Substitutions in a minibinder against a MarR family regulator

The target was a MarR family transcriptional regulator from Mucilaginibacter.

Target sequence: MIAKDLRRLSKLYVKVLALHLPPPHTEYMAEAMLFISGSAGCMKQRQLVDFMEVDRRSLMPMLKELLDIGYLLATEDPECRNEYLFSLAENGKKVMPQIHEAVSAAEKIIEEKLGESRLSLFKKEMVQIEVSLKSKLLGYEFKKP

Starting minibinder: PLSVEEFEALMNRLIEEFEPKPDEEREAVFRRIRKEYSERLSPEQADFLEEIYFRLLEVFRSN

Computed backbone of the complex, before any changes:
């Protein structure tokens, strides 16, 4: 059953990633910072919810912790009063090289197993599968009786 | 909004046009596709298109 394999691989990957992350980061905190960094250093709360595939109730305490330790900044979205924009604070930017190293170390295990070409193909195929799954889910949301 | 089949075809088109392009041209591919479908995409479809754009930048990143 492919669903069981996906869940097991995700759990194992997260454990390996956590071994390389600098304290006090969890994998979710690192993931949020990576998304924000990659989006020209600024990302809407709604985009983070969508990109991380977590519900808002799980995400917000995590973002609050990042704000409290000084890794993130939040400003009110000028176009939407109840929407916040998140960006990396200076101390968050300083830790990003360590987060990138942790991601590289975890990915290198997979690359050593598959080789560079097969890993690139694997990544592309994972995106293609995600597109198919998400397209179906979005279609069900819009097909209302 | 696009049907399931139409949206999946659009997403596959993005992937196919992205892969052979150098990094410098990939934003133009995304912007052209987004503009072409801007009035036909739901907000959720548009968000996912953008998410996949960023994911493809990482997957096909040139050295």

All structures and outcomes here were computed, with each effect judged by a predicted interface score and none confirmed by experiment.

1. The first variant was V4A, in the binder's first helix, where Val4 rested against the target's Lys136 and Gly139. It was predicted to be harmless, and the starting design remained the incumbent. Alanine only grazed the target's Ser135 and Gly139, so the valine's contacts apparently contributed little.

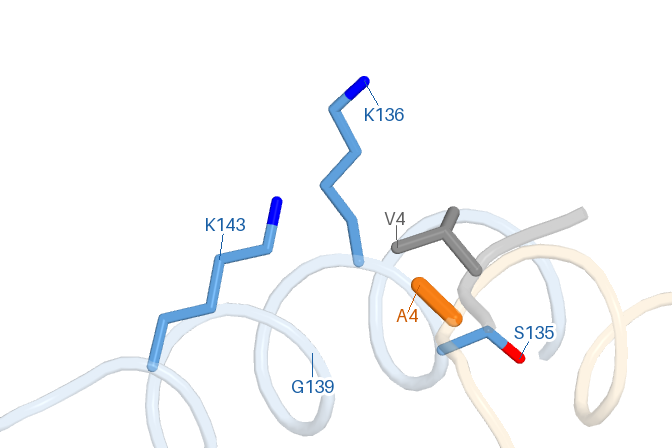
V4A near the target's Ser135, Lys136 and Gly139, with the old side chain in gray, the new one in orange and target residues in blue. In every panel, a dashed line is a polar contact in that particular model; some don't hold up in repeat predictions, and the text doesn't count them.

2. E51F lay in the binder's third helix. Its Glu51 touched the target's Phe51, which happens to share its number, and sat near the like charges of the target's Glu53 and Glu130. The substitution was predicted to stabilize the complex and was carried forward. The new ring met both Phe35 and Phe51 of the target, so it probably helped by removing repulsion and filling an aromatic patch.

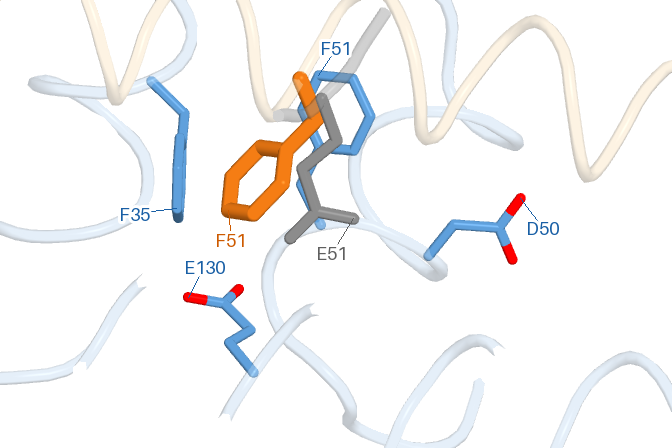
E51F with the target's Phe35, Asp50, Phe51 and Glu130.

3. Next came N12M/P43E/E44P. In the first helix, Asn12 brushed the target's Val131. At the start of the third, Pro43 had no lasting contact and Glu44 skimmed the target's Leu138 and Phe142. This variant was superior by the score and became the incumbent. Met12 lay across the target's Gln128 and Val131, Glu43 formed a salt bridge with its Arg46, and Pro44 leaned on its Phe142. Added nonpolar contact and charge pairing were both plausible causes, though neither was isolated.

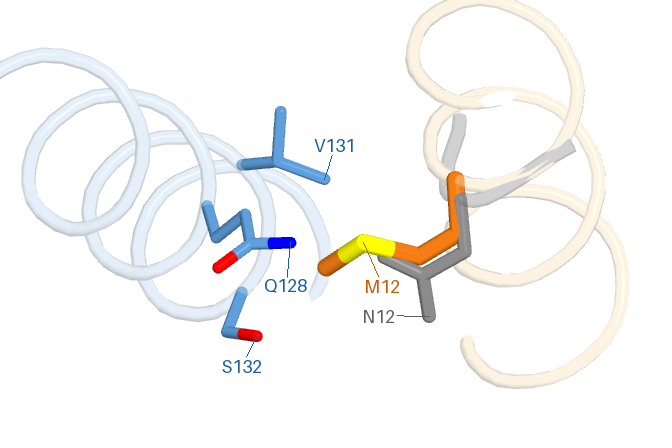
N12M with the target's Gln128, Val131 and Ser132.

4. V59E changed a valine late in the third helix that lay against the target's Lys123. It was predicted to be harmful and was dropped. Glutamate touched that lysine without forming a salt bridge, while binder Ile15 and Ile52 lost the target's Gln128 and Val127, respectively. The charge may have cost nonpolar packing and earned nothing in return.

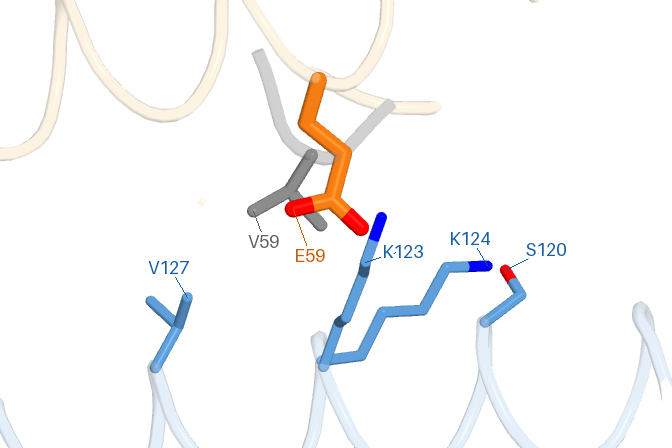
V59E with the target's Lys123, Lys124 and Val127.

5. In M11L/E27R/V59A, the binder's Met11 had covered the target's Val131, Val59 had touched its Lys123, and Glu27, in the second helix, had no regular partner. The variant ranked worse, leaving the incumbent in place. Leu11 kept the Val131 contact, Ala59 kept Lys123 and added a backbone hydrogen bond to it, and Arg27 stayed unengaged. Binder Phe7 and Glu8 lost the target's Ser135 and Ser132, respectively, hinting at a less favorable fit of the first helix.

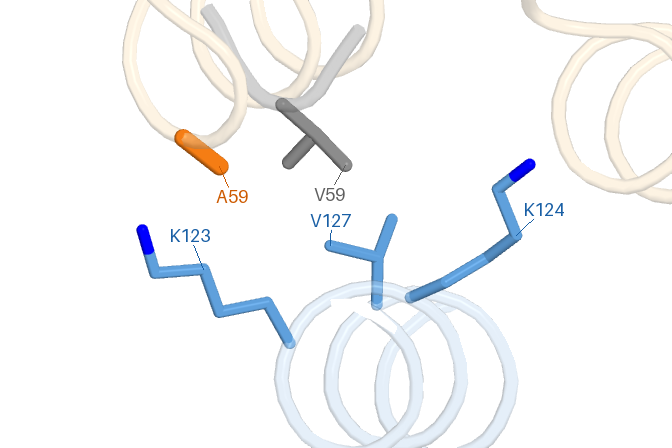
V59A with the target's Lys123, Lys124 and Val127.

6. V4A/E27R/F51Q replaced the binder's Val4, then against the target's Ser135, Lys136 and Gly139, its unengaged Glu27, and its ring against the target's Phe35 and Phe51. The score was essentially unchanged, and so was the incumbent. Ala4 made only light contact, Arg27 found no partner, and Gln51 retained the target's Phe51 but not Phe35. Glutamine is also uncharged, which suggested that shedding the original glutamate's charge mattered more than having a ring.

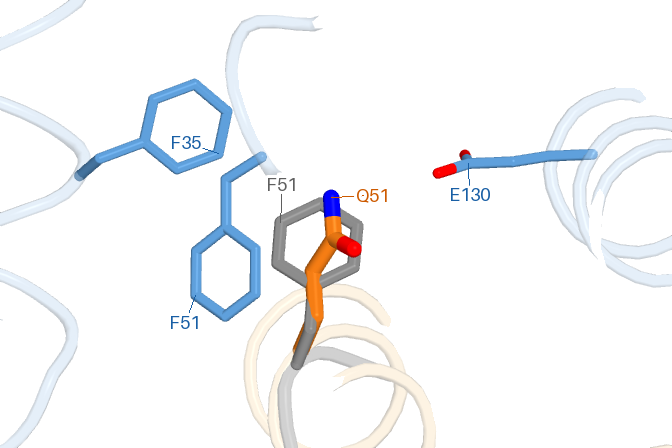
F51Q with the target's Phe35, Phe51 and Glu130.

7. E39P altered a second-helix residue of the binder that made no consistent target contact. It was predicted to be harmless but was not adopted. Proline likewise stayed clear of the target, and any local backbone disturbance seemed to matter little to the interface.

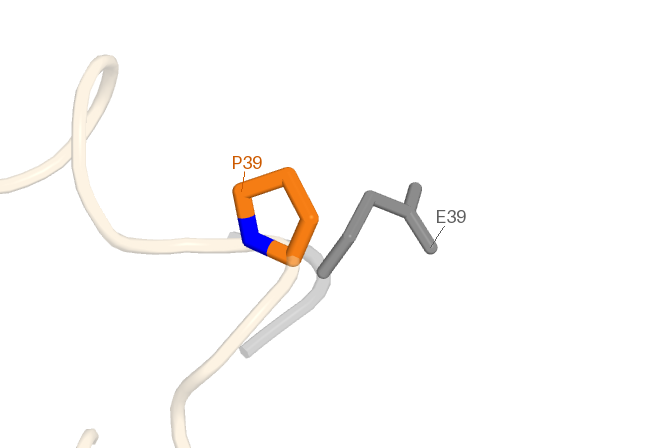
E39P, with no target residue close enough to be drawn.

8. M12L/E19Q/F54A involved the binder's Met12, on the target's Gln128 and Val131, Glu19, salt-bridged to its Lys124, and Phe54, against its Ser39. The combination was inferior by the score and was set aside. Leu12 preserved the methionine's contacts, Gln19 offered Lys124 a hydrogen bond in place of the charge pair, and Ala54 no longer reached the target. Either the lost salt bridge or the lost bulk could have been responsible.

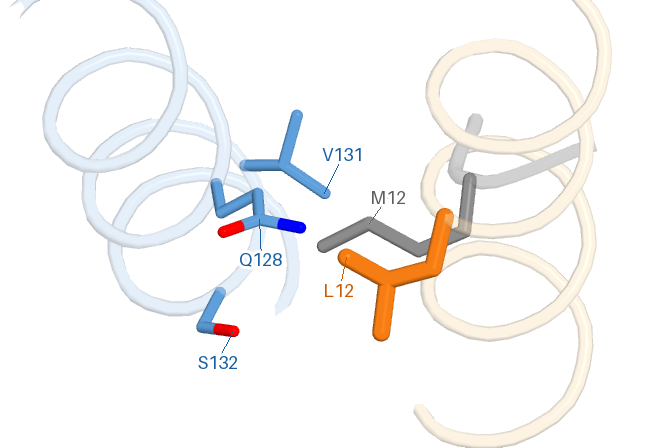
M12L with the target's Gln128, Val131 and Ser132.

9. I15D/F48W/F60D exchanged three hydrophobic binder residues. Ile15 had touched the target's Gln128, Phe48 had nestled among its Glu130, Val131 and Lys134, and Phe60 had lain along its Lys124. The variant was predicted to destabilize the complex severely and was discarded. It could not be placed reliably on the target, so its contacts were unknown. The aspartates may have disrupted nonpolar packing, or tryptophan may have been too large for its site.

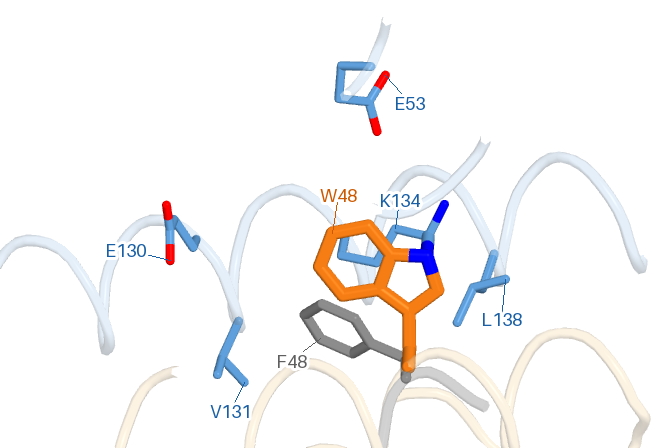
F48W with the target's Glu130, Val131, Lys134 and Leu138.

10. E50D/L56Y/N63V concerned binder residues with only glancing contacts: Glu50 with the target's Gln47, Leu56 with its Val127, and the terminal Asn63 with its Glu116. It ranked worse, and the incumbent stood. Asp50 grazed the target's Phe51, Tyr56 still just reached Val127, and Val63 had no partner. Other contacts were both gained and lost, giving no clear explanation.

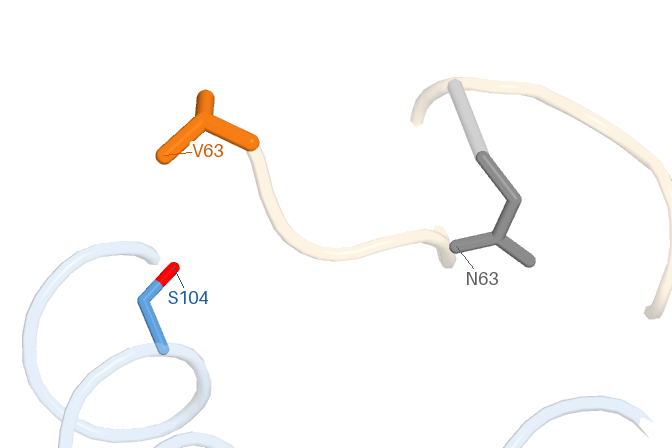
N63V near the target's Ser104, with the old binder laid onto the new pose.

11. V4A/F7L/F54I trimmed the binder's Val4, beside the target's Ser135, Lys136 and Gly139, along with Phe7, on its Ser135, and Phe54, on its Ser39. The set was predicted to be helpful and became the incumbent. Ala4 held Lys136, Leu7 reached both Ser135 and Leu138, and Ile54 fitted against the target's Phe35, Ser39 and Phe51. Binder Glu8 and Gln45 also gained hydrogen bonds to Ser135 and Leu138, respectively. Since V4A alone had been neutral, a closer fit of the branched side chains at 7 or 54 was the likelier cause.

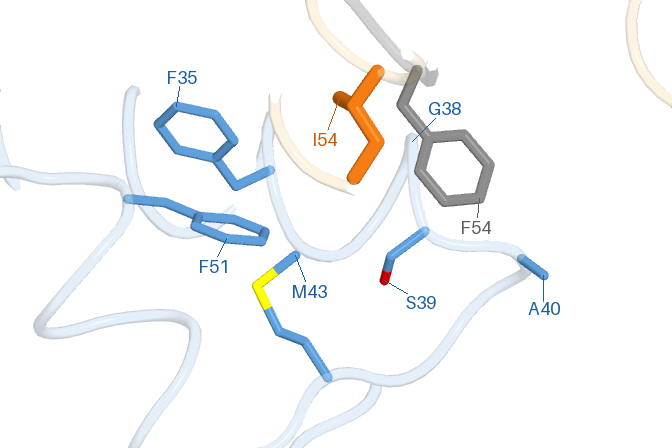
F54I with the target's Phe35, Gly38, Ser39 and Phe51.

12. In M11L/K21R/R55L, the binder's Met11 had touched the target's Val131, and Lys21 had sat in a loop without a partner. Arg55, in the third helix, had lain on the target's Val127 and paired with its Glu130. The variant was far inferior by the score and was rejected. Leu11 spread over Val127, Gln128 and Val131, Arg21 remained free, and Leu55 kept only Val127, while binder Leu7 lost Ser135 and Leu138. The missing salt bridge was a natural suspect, but both variants carrying M11L had also loosened position 7.

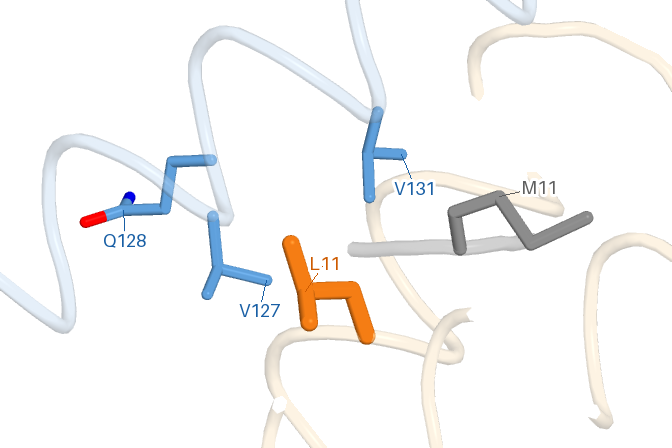
M11L with the target's Val127, Gln128 and Val131.

13. D47Q/F48N/L56W lay wholly in the binder's third helix. Asp47 had formed a salt bridge with the target's Arg46, Phe48 had contacted its Val131, Lys134, Ser135 and Leu138, and Leu56 had brushed its Val127. This was predicted to be very harmful and went no further. No trustworthy bound arrangement emerged. Both variants replacing Phe48 had ended this way, suggesting that the ring was an anchor, although each carried other substitutions.

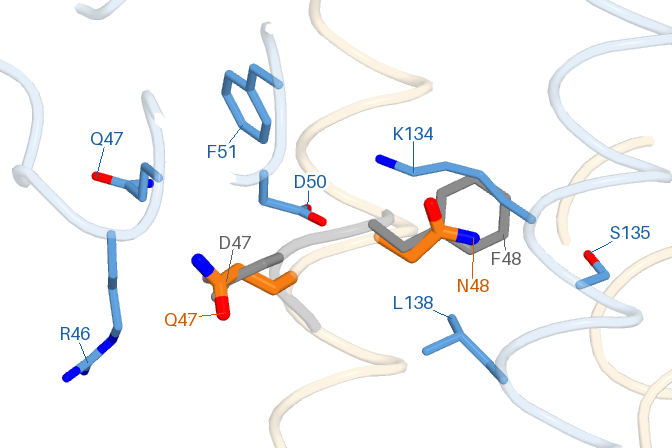
F48N/D47Q with the target's Arg46, Asp50, Lys134, Ser135 and Leu138.

14. E43Y/Q45W/F51Y acted on the same helix. Binder Glu43 had paired with the target's Arg46, Gln45 had hydrogen-bonded to the backbone of its Leu138, and the ring at 51 had met its Phe35 and Phe51. The variant ranked far worse and was not kept. Tyr43 hydrogen-bonded to Arg46, Trp45 covered Ser135, Leu138 and Phe142, and Tyr51 added a hydrogen bond to the target's Glu130. These contacts looked reasonable and did not explain so large a drop, though the salt bridge and the bond to Leu138 were gone.

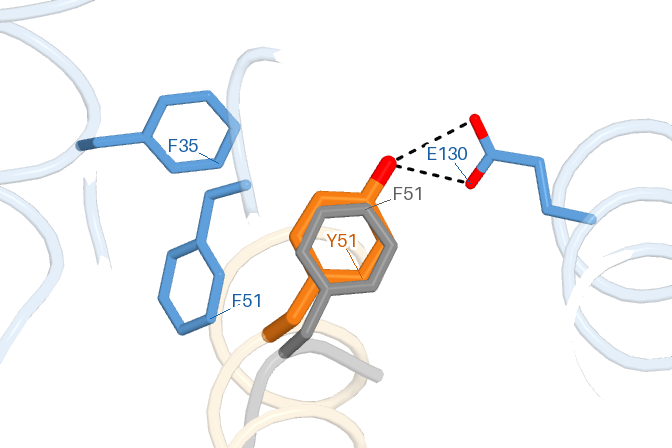
F51Y with the target's Phe35, Phe51 and Glu130.

15. L7M/E19V/F51L replaced the binder's Leu7, against the target's Ser135 and Leu138, Glu19, paired with its Lys124, and the ring touching its Phe35 and Phe51. It was predicted to destabilize the complex, so the incumbent stayed. The binder shifted, Met7 disengaged, Val19 merely touched Lys124, and Leu51 lost Phe35. Binder Glu16 took over the salt bridge to Lys124, apparently without making up for the losses.

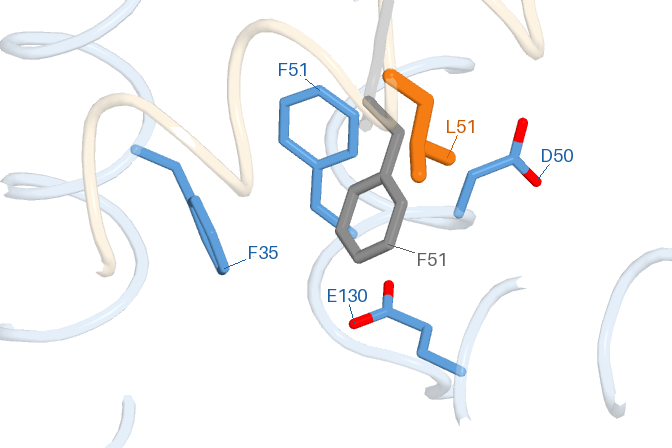
F51L with the target's Phe35, Asp50, Phe51 and Glu130.

16. E24S/E27R/F51Q changed two second-helix glutamates that lacked stable contacts, plus the binder's ring against the target's Phe35 and Phe51. The variant ranked better and became the incumbent. Ser24 stayed free, and Arg27 grazed the target's Ala40. Gln51 retained both aromatic neighbors and hydrogen-bonded to the target's Glu130, Lys134 and Phe51 backbone. An amide both donates and accepts hydrogen bonds, which probably suited this mixed site. Yet E27R/F51Q had brought no gain in variant 6, so the benefit may have depended on Leu7, Ile54 or Ser24.

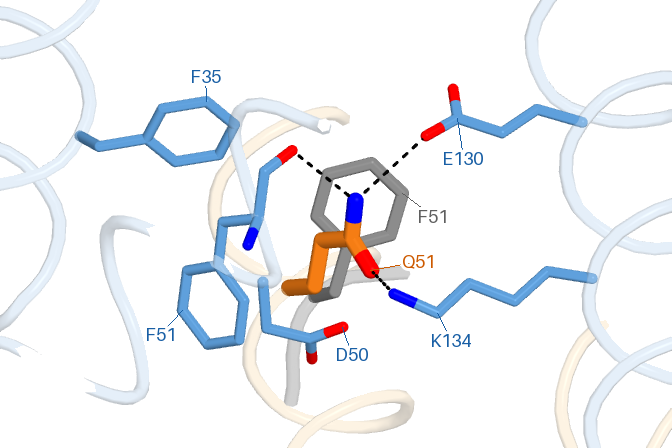
F51Q with the target's Phe35, Phe51, Glu130 and Lys134.

The best design overall was variant 16, carrying V4A/F7L/N12M/E24S/E27R/P43E/E44P/E51Q/F54I. It ranked far better than the start, and its interface was predicted with confidence.

Final sequence: PLSAEELEALMMRLIEEFEPKPDSERRAVFRRIRKEYSERLSEPQADFLEQIYIRLLEVFRSN

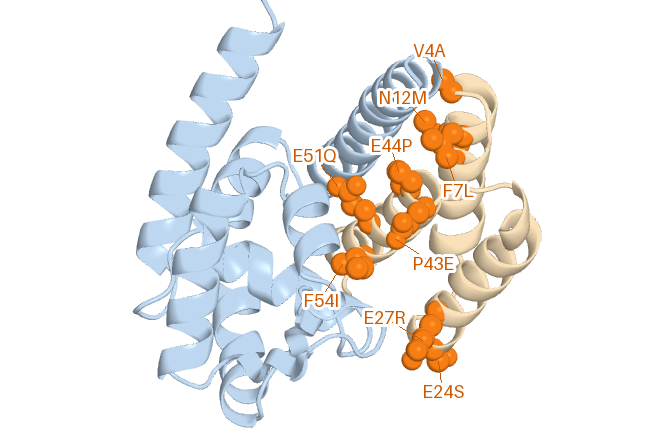
The whole final complex, with the target in pale blue, the binder in pale orange and side chains that differ from the start as orange spheres.

The predictions favored nonpolar side chains along the target helix bearing Val131, Ser135 and Leu138, supplied by the binder's Leu7, Met11, Met12, Phe48 and Ile52. At the target's Phe35 and Phe51, they favored a branched hydrophobe at binder position 54 and an uncharged residue at 51, with glutamine able to reach the target's Glu130 and Lys134 as well. Around these patches, the favored design paired binder Glu19 with the target's Lys124, Glu43 and Asp47 with its Arg46, and Arg55 with its Glu130. Binder positions 4 and 39 appeared tolerant.

The clearest things to avoid, by these predictions, were glutamates at binder positions 51 and 59, each compared directly with a nonpolar residue. Replacing Phe48 or Met11, putting aspartates at 15 and 60, and giving up the salt bridges were also disfavored, though only in combination with other substitutions.